The target is an ATP synthase F1 complex delta/epsilon subunit N-terminal domain-containing protein from the Parcubacteria group.

Target sequence: MVFETPPKIEEKLAVVIRDRGGVLYEGKVDSLSSYNDQGPFDVLALHANFISIIKKSVSLRLRGKVVEDLPVETGVMAVKANNVEVYLGILH

Starting nanobody, numbered sequentially along the chain: QVQLVESGGGSVQAGGSLRLSCAASGYGFSIYAMAWFRQAPGKGDERVAVIDLRGGNTNYADSVKGRFTISQDNAKNTVYLQMNSLKPEDTALYYCASASLDGNLLSYKNWGQGTQVTVSS

Computed backbone of the complex, before any changes:
Amino acid sequence: MVFETPPKIEEKLAVVIRDRGGVLYEGKVDSLSSYNDQGPFDVLALHANFISIIKKSVSLRLRGKVVEDLPVETGVMAVKANNVEVYLGILH
Amino acid sequence: QVQLVESGGGSVQAGGSLRLSCAASGYGFSIYAMAWFRQAPGKGDERVAVIDLRGGNTNYADSVKGRFTISQDNAKNTVYLQMNSLKPEDTALYYCASASLDGNLLSYKNWGQGTQVTVSS
Repeated sequence: MVFETPPKIEEKLAVVIRDRGGVLYEGKVDSLSSYNDQGPFDVLALHANFISIIKKSVSLRLRGKVVEDLPVETGVMAVKANNVEVYLGILH
Repeated sequence: QVQLVESGGGSVQAGGSLRLSCAASGYGFSIYAMAWFRQAPGKGDERVAVIDLRGGNTNYADSVKGRFTISQDNAKNTVYLQMNSLKPEDTALYYCASASLDGNLLSYKNWGQGTQVTVSS
């Protein structure tokens, strides 16, 4: 097969999503999907380290199901290892 | 490197159906997901469907949920988008993308050229 099934990732992301009113989501998930100036991307539990301005939406998936899906006009995402902090509406 | 080729676009009356195909070729890579995006005039790109190649899990934009179905044929290295109950607002250039790791971030780096879908009233 030209496409190989990628290895399974057993760890979870610890995600907190905030806006000016407080915490919108806190939990452990398999992945986070969003958009930045380079296009769509997904964060997996692979110990990434970066900060990005995000837009359009943030979607969280756990065991193949979307458990949270929030619209994003402008936000900031900070990823340290498997910990993700999202700050929405920071430019209002 | 991965090459993605879409087919199956065309013109259809509202309420009709089309099936898009995205055939992939290439060697020596792991692809975590395949997705269909669409671009309508004057709008930004919309990710309409995703299939997770690790477990076959699917996800859809709310605008197409219940009408569109993404699937994979492992033997043909092909991903399909079955589009039913088509509406004029589904008119767009539809293109597929594959997601692979770039560093420790999953990015959609490989894109097809697109296939036009036009839905008339």

Every structure and outcome here is a computed prediction, not a measurement.

Problem: Round 1 makes Y32F in the binder's CDR1 loop, plus L106I and Y108L in CDR3. The starting design, our first reference, has no reliable placement on the target, so its contacts are unknown. Do these substitutions make it a weaker binder?

Solution: Yes, weaker by prediction. Both tyrosines lose their hydroxyls and one loses its ring, but the variant's placement is also uncertain, so contacts cannot explain the result.

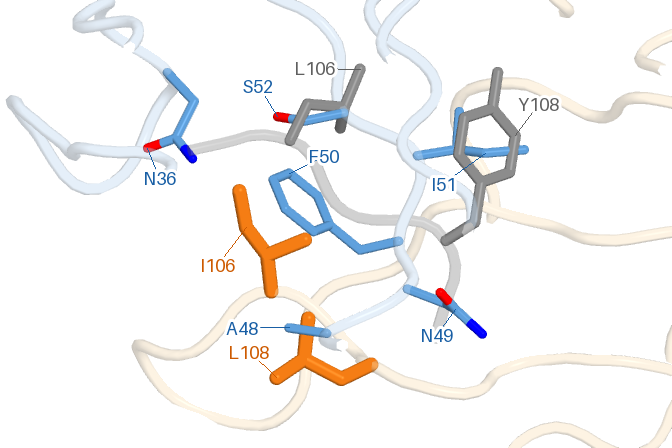
L106I and Y108L near target N36, A48 and F50, with the old binder overlaid on the new pose, old side chains gray, new ones orange and target residues blue. Here and below, any dashes link polar atoms that lie close in one sampled model; the discussion ignores those that don't recur across predictions.

Problem: Round 2 returns to the start with S30Y and Y32W in CDR1 and R54P in CDR2. What is the impact on binding?

Solution: Negative, the model suggests. Bulkier aromatics and a loop-stiffening proline yield no dependable pose, and their separate effects are unknown.

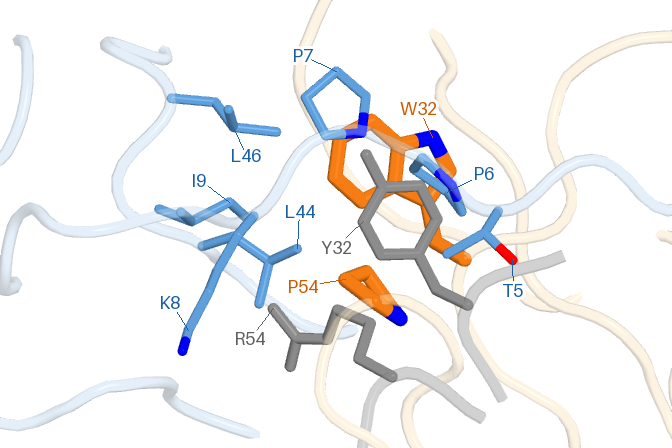
Y32W and R54P beside target T5 through I9, L44 and L46.

Problem: Round 3 tries I31L alone in CDR1. Would swapping the reference for this variant improve our hit?

Solution: No, it is a predicted setback. Leucine only moves the side chain's branch point, and there are no trustworthy contacts to show why that matters.

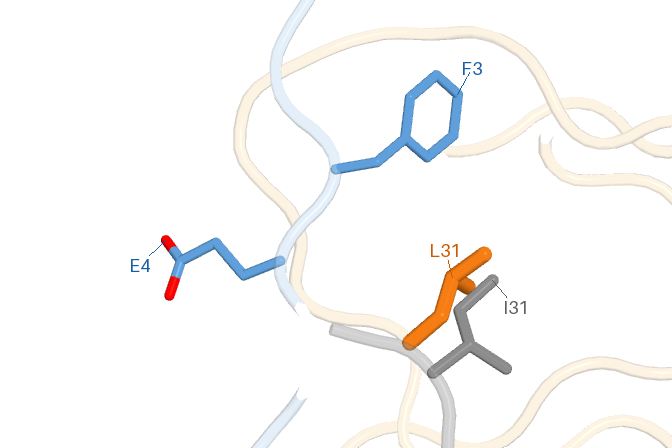
I31L beside target F3 and E4.

Problem: Round 4 removes a ring from CDR1 with Y32S and adds one to CDR3 with L101F. Does this weaken the interaction?

Solution: Yes, the modelled interaction weakens. The binder's position remains unresolved, as does the cause.

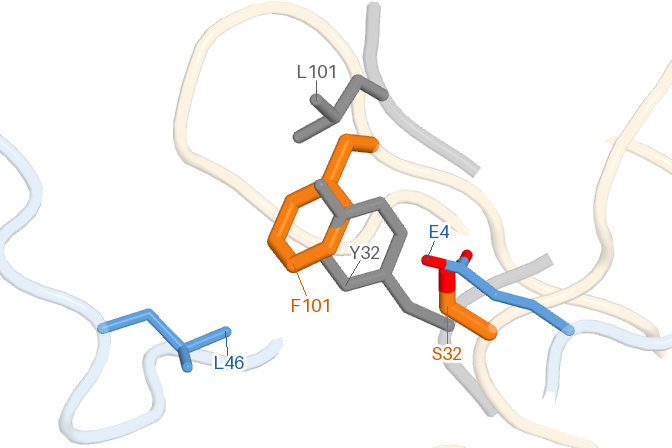
Y32S and L101F with target E4 and L46, the old binder overlaid on the new pose.

Problem: Round 5 pairs S30H in CDR1 with N104M in CDR3. What happens to the bound state?

Solution: It is predicted to be destabilised. Two small polar side chains grow larger, without producing a convincing complex.

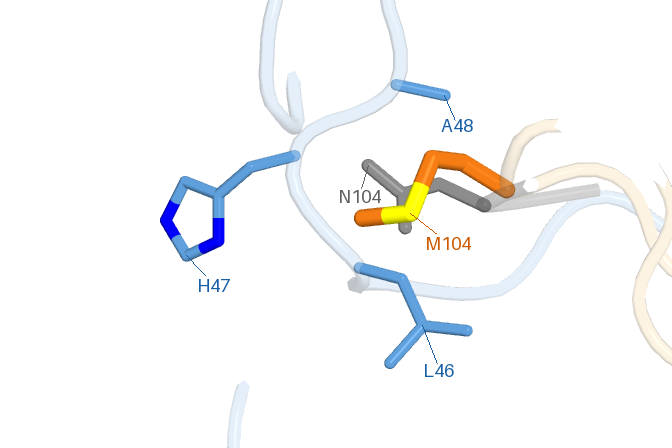
N104M beside target L46, H47 and A48.

Problem: Round 6 puts an aromatic ring into CDR1 with I31F. Is the result a weaker binder?

Solution: Yes, it is expected to be weaker. Neither leucine nor phenylalanine improves on isoleucine here, though the geometry is too doubtful to say why.

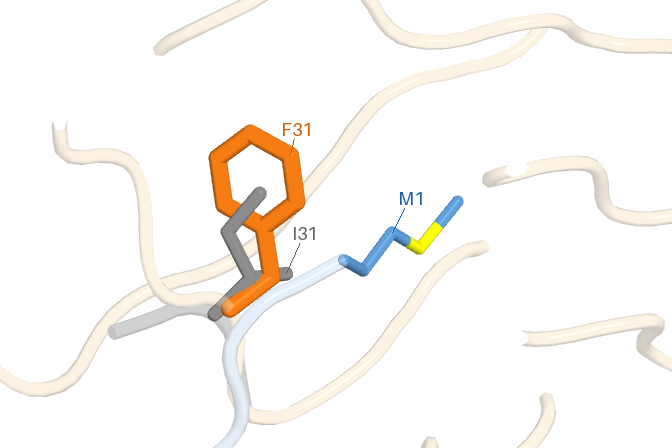
I31F with target M1, the old binder overlaid on the new pose.

Problem: Round 7 combines S30I in CDR1 with N59W in CDR2. How should we describe the effect on binding?

Solution: Negative, according to the prediction. The extra hydrophobic surface does not settle the binder on a site.

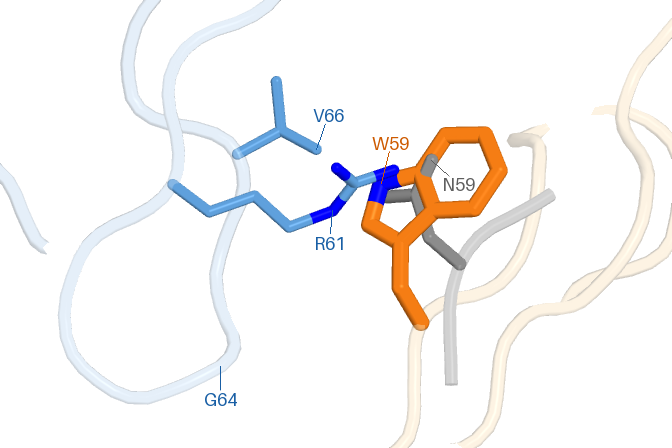
N59W near target R61, G64 and V66.

Problem: Round 8 enlarges a CDR3 aromatic with Y108W. Would this variant be an upgrade on the reference?

Solution: No, it is a computed step back. Without a credible pose, we cannot tell whether the larger ring or the missing hydroxyl is responsible.

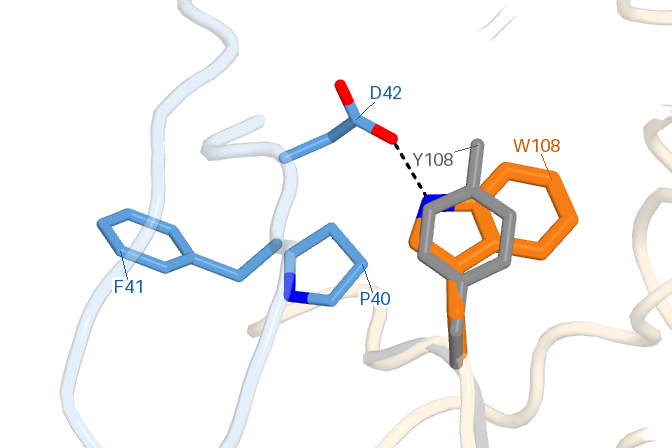
Y108W beside target P40, F41 and D42.

Problem: Round 9 trades a CDR1 ring for a small branched side chain with Y32V. Does that loosen the interaction?

Solution: Yes, in the model it does. Tyrosine is preferred, for reasons the uncertain structure leaves open, and the start remains the reference.

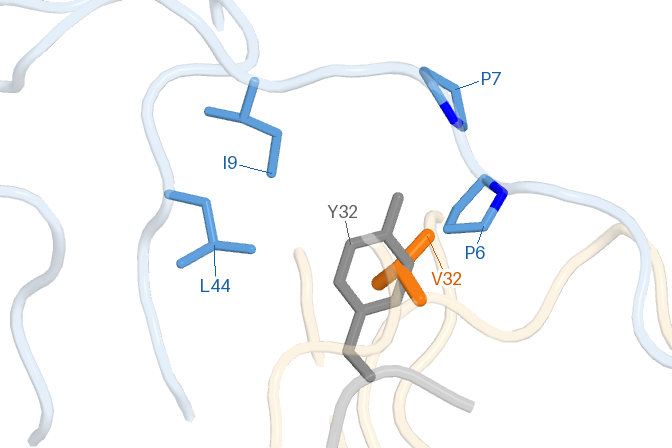
Y32V near target P6, P7, I9 and L44.

Problem: Round 10 removes a long, positively charged side chain from CDR2 with R54G. How does the bound state respond?

Solution: It is predicted to be stabilised, and this variant becomes the reference. The binder now has a credible pose, with its G54 just grazing target E4, T5 and P6. So little contact suggests that the benefit comes from shedding arginine's bulk or freeing the loop's backbone.

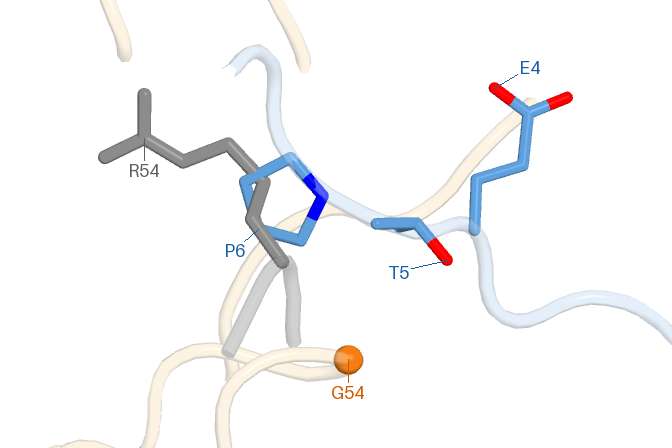
R54G beside target E4, T5 and P6, the old binder overlaid on the new pose.

Problem: Round 11 makes A99S, L105I and L106Y in CDR3. Binder A99 has no lasting target contact, while L105 rests against target F41, V43 and F50. Binder L106 touches target D42, and their backbones hydrogen bond. Do these substitutions make a weaker binder?

Solution: Not weaker; predicted to be stronger, in fact, so all three carry forward. Binder S99 stays off the target, and I105 keeps the same hydrophobic partners. Binder Y106 retains the backbone bond and leans on target L44, while binder Y32 gains contact with target E4. An aromatic ring against leucine is a plausible benefit, but no substitution is tested alone.

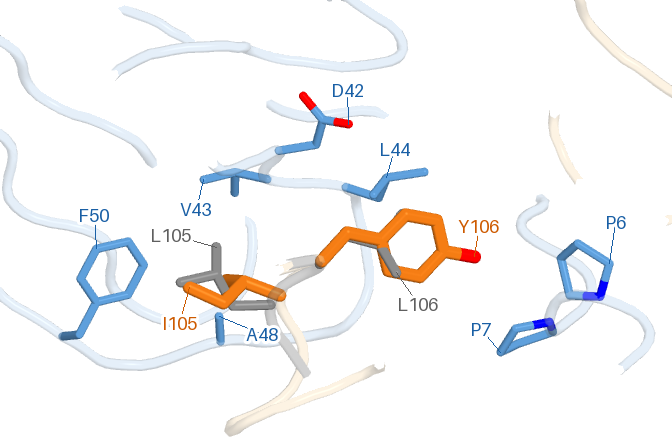
L105I and L106Y with target D42, V43, L44 and F50.

Problem: Round 12 makes G26P and Y32G in CDR1. Binder G26 has no steady partner on the target, whereas Y32 lies along target E4, T5 and P6. What is the impact on binding?

Solution: Strongly negative in the prediction, and the pose becomes unreliable. Glycine removes the ring's packing surface and proline restricts the loop, so either could contribute.

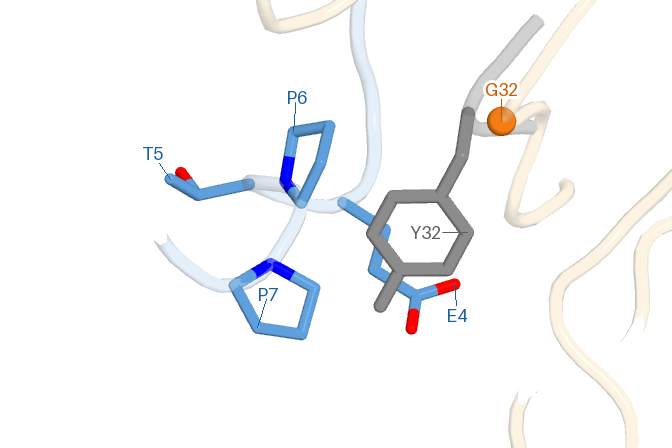
Y32G beside target E4 through P7.

Problem: Round 13 makes G55L and N57Y in CDR2, with S107L in CDR3. Binder G55 and N57 make no consistent target contact, and S107 only brushes target P40 and F41. Would this variant improve our hit?

Solution: No, it is a large predicted setback. Binder L55 finds no steady partner, Y57 meets target R63 and G64, and binder L107 meets target Q38 and F41. Binder Y106 picks up target L46, but the hydrogen bonds from binder I31 to target E4 and from binder N104 to target L46 disappear, as does binder Y32's packing against E4. The new contacts seem to come at the expense of more useful ones.

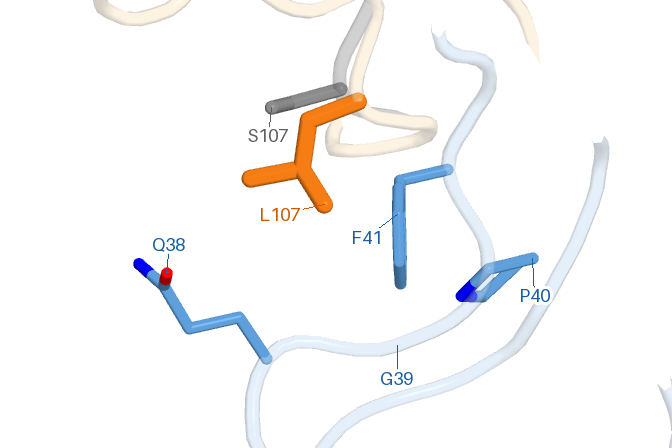
S107L beside target Q38 through F41.

Problem: Round 14 applies just N57Y and S107L to the same reference, where binder N57 has no steady target partner and S107 skims target P40 and F41. Does the pair weaken the interaction?

Solution: No, the modelled interaction tightens, and both are kept. Binder Y57 now hydrogen bonds to target S31 and packs against S31 and L44. Binder L107 covers target Q38 and F41, while binder Y106 and Y108 gain contact with target D42 and F41, respectively.

The only difference from round 13 is G55L, which pins that loss on the leucine in this setting. Glycine may allow a CDR2 turn that leucine disfavors, so a residue can matter without touching the target.

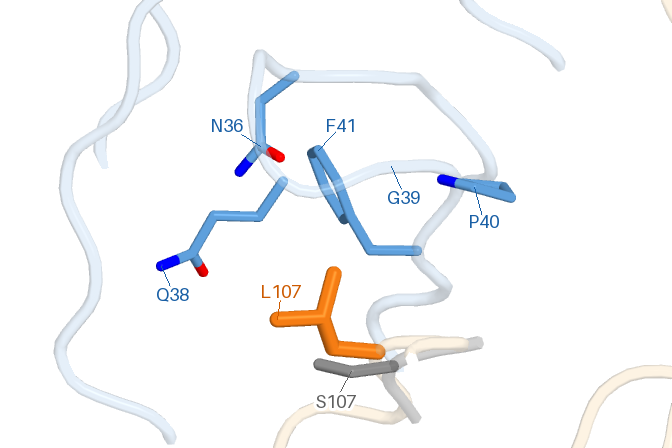
S107L with target N36 and Q38 through F41.

Problem: Round 15 tests Y32S alone, replacing the ring that rests on target E4, T5 and P6. How does the bound state fare?

Solution: It is sharply destabilised in the model. Binder S32 makes only glancing contact with target E4 and P6. Serine offers a hydroxyl but lacks tyrosine's reach and flat face, which suggests that ring packing, well suited to a proline, is what counts.

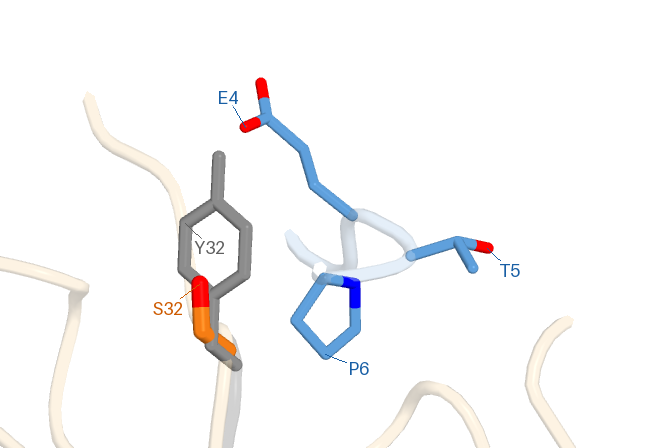
Y32S beside target E4, T5 and P6.

Problem: Round 16 combines I31L, Y32L and N104Y. Binder I31 forms backbone hydrogen bonds with target V2 and E4 and touches V2 and F3, while binder Y32 covers target E4 through P6. In CDR3, N104 hydrogen bonds to the backbone of target L46 and nestles against L46 and A48. Is this variant a weaker binder?

Solution: Yes, far weaker by prediction, with no dependable pose. The substitutions may disturb the CDR1 and CDR3 footholds together, but their shares cannot be separated.

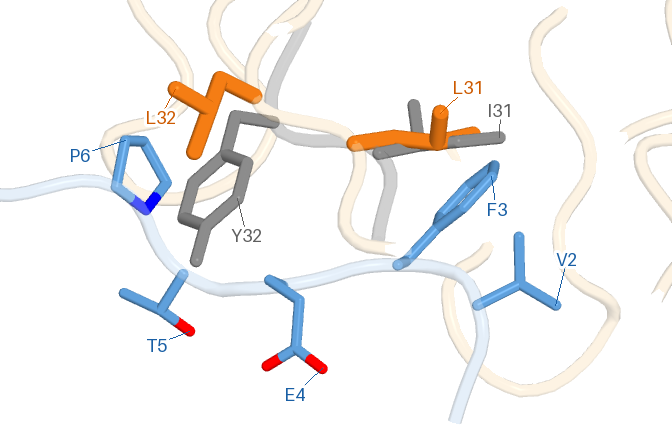
I31L and Y32L with target V2 through P6, the variant overlaid on the earlier design's pose.

Problem: Round 17 makes N59P in CDR2, where the asparagine sits against target R61. How would we describe the effect on binding?

Solution: Positive, the model suggests, and this becomes the reference. Binder P59 still touches target R61, and binder Y57 gains packing and a hydrogen bond with target D42. However, binder I105 loses contact with target F41, V43 and A48. Proline may stiffen CDR2 in a useful shape, though these mixed changes do not fully explain the gain.

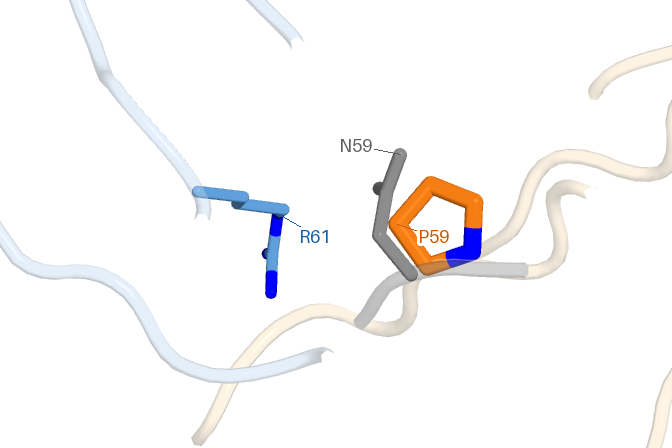
N59P beside target R61.

Problem: Round 18 pairs D52M in CDR2 with N104A in CDR3. Binder D52 touches target P6, while binder N104 contacts target L46 and A48 and hydrogen bonds to the L46 backbone. Would this variant improve on the reference?

Solution: No, it is a computed setback. Binder M52 moves to target D42 and L44, and binder A104 keeps the packing but loses the hydrogen bond. Binder F29 and Y106 gain target V2 and L46, respectively, yet binder Y57 loses its hold on target D42, and binder K109 leaves target Q38. Added hydrophobic contact apparently fails to repay the lost hydrogen bonds.

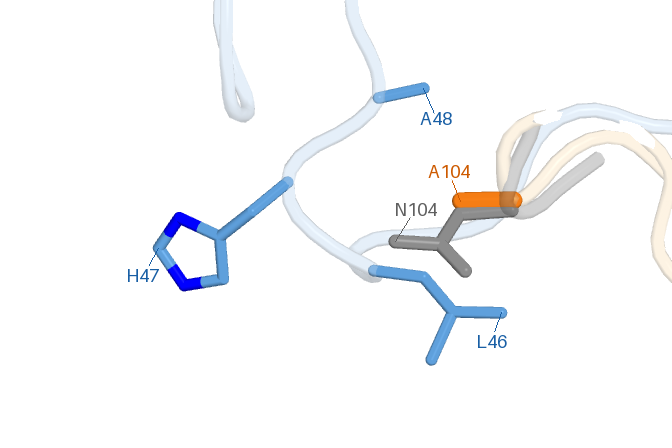
N104A beside target L46, H47 and A48.

Problem: Round 19 makes Y32R, L101T and Y108R. Binder Y32 covers target E4 through P6, and binder L101 touches target P7. Binder Y108 spans target P40, F41 and D42, with a backbone hydrogen bond to P40 and another hydrogen bond to D42. Do these substitutions weaken the interaction?

Solution: Yes, the predicted interaction weakens greatly, and the pose becomes uncertain. Arginine might look attractive near the target's acidic E4 and D42, but losing aromatic and aliphatic packing against its prolines probably outweighs any charge benefit.

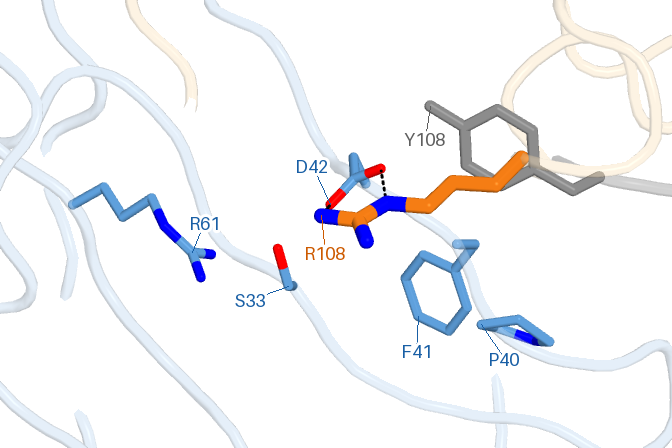
Y108R with target S33, P40, F41, D42 and R61.

The best design is the round 17 reference, which carries R54G, N57Y, N59P, A99S, L105I, L106Y and S107L. It is predicted to be far better than the start, with a confidently modelled interface.

Final sequence: QVQLVESGGGSVQAGGSLRLSCAASGYGFSIYAMAWFRQAPGKGDERVAVIDLGGGYTPYADSVKGRFTISQDNAKNTVYLQMNSLKPEDTALYYCASSSLDGNIYLYKNWGQGTQVTVSS

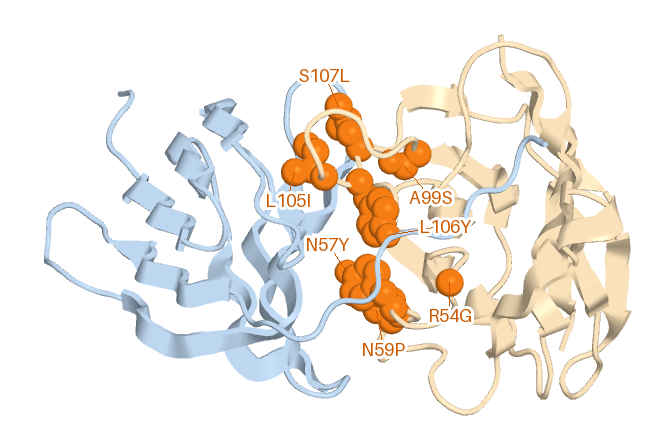
The final complex, with the target pale blue, the binder pale orange and side chains that differ from the start as orange spheres.

The predictions favor a binder that holds two parts of this target. At the target's N-terminal stretch, binder I31 pairs backbones with target V2 and E4, binder Y32 lays a ring along target E4 through P6, and binder L101 offers a hydrophobic side chain to target P7.

Around target Q38 through F50, they favor a CDR3 with hydrogen-bonding N104, aliphatic I105 and L107, and aromatic Y106 and Y108, whose backbones bond to target D42 and P40. The binder's framework also contributes, although it is never varied: F37 and W111 meet target P40, and binder R47 forms a salt bridge with target D42.

In CDR2, the favored pattern is glycine at 54 and 55, a tyrosine at 57 that can both pack and hydrogen bond, and proline at 59. The predictions argue against leucine at binder position 55 and against shrinking Y32. More tentatively, since those substitutions come in groups, they discourage giving up binder N104's hydrogen bond or trading the interface tyrosines for charged side chains.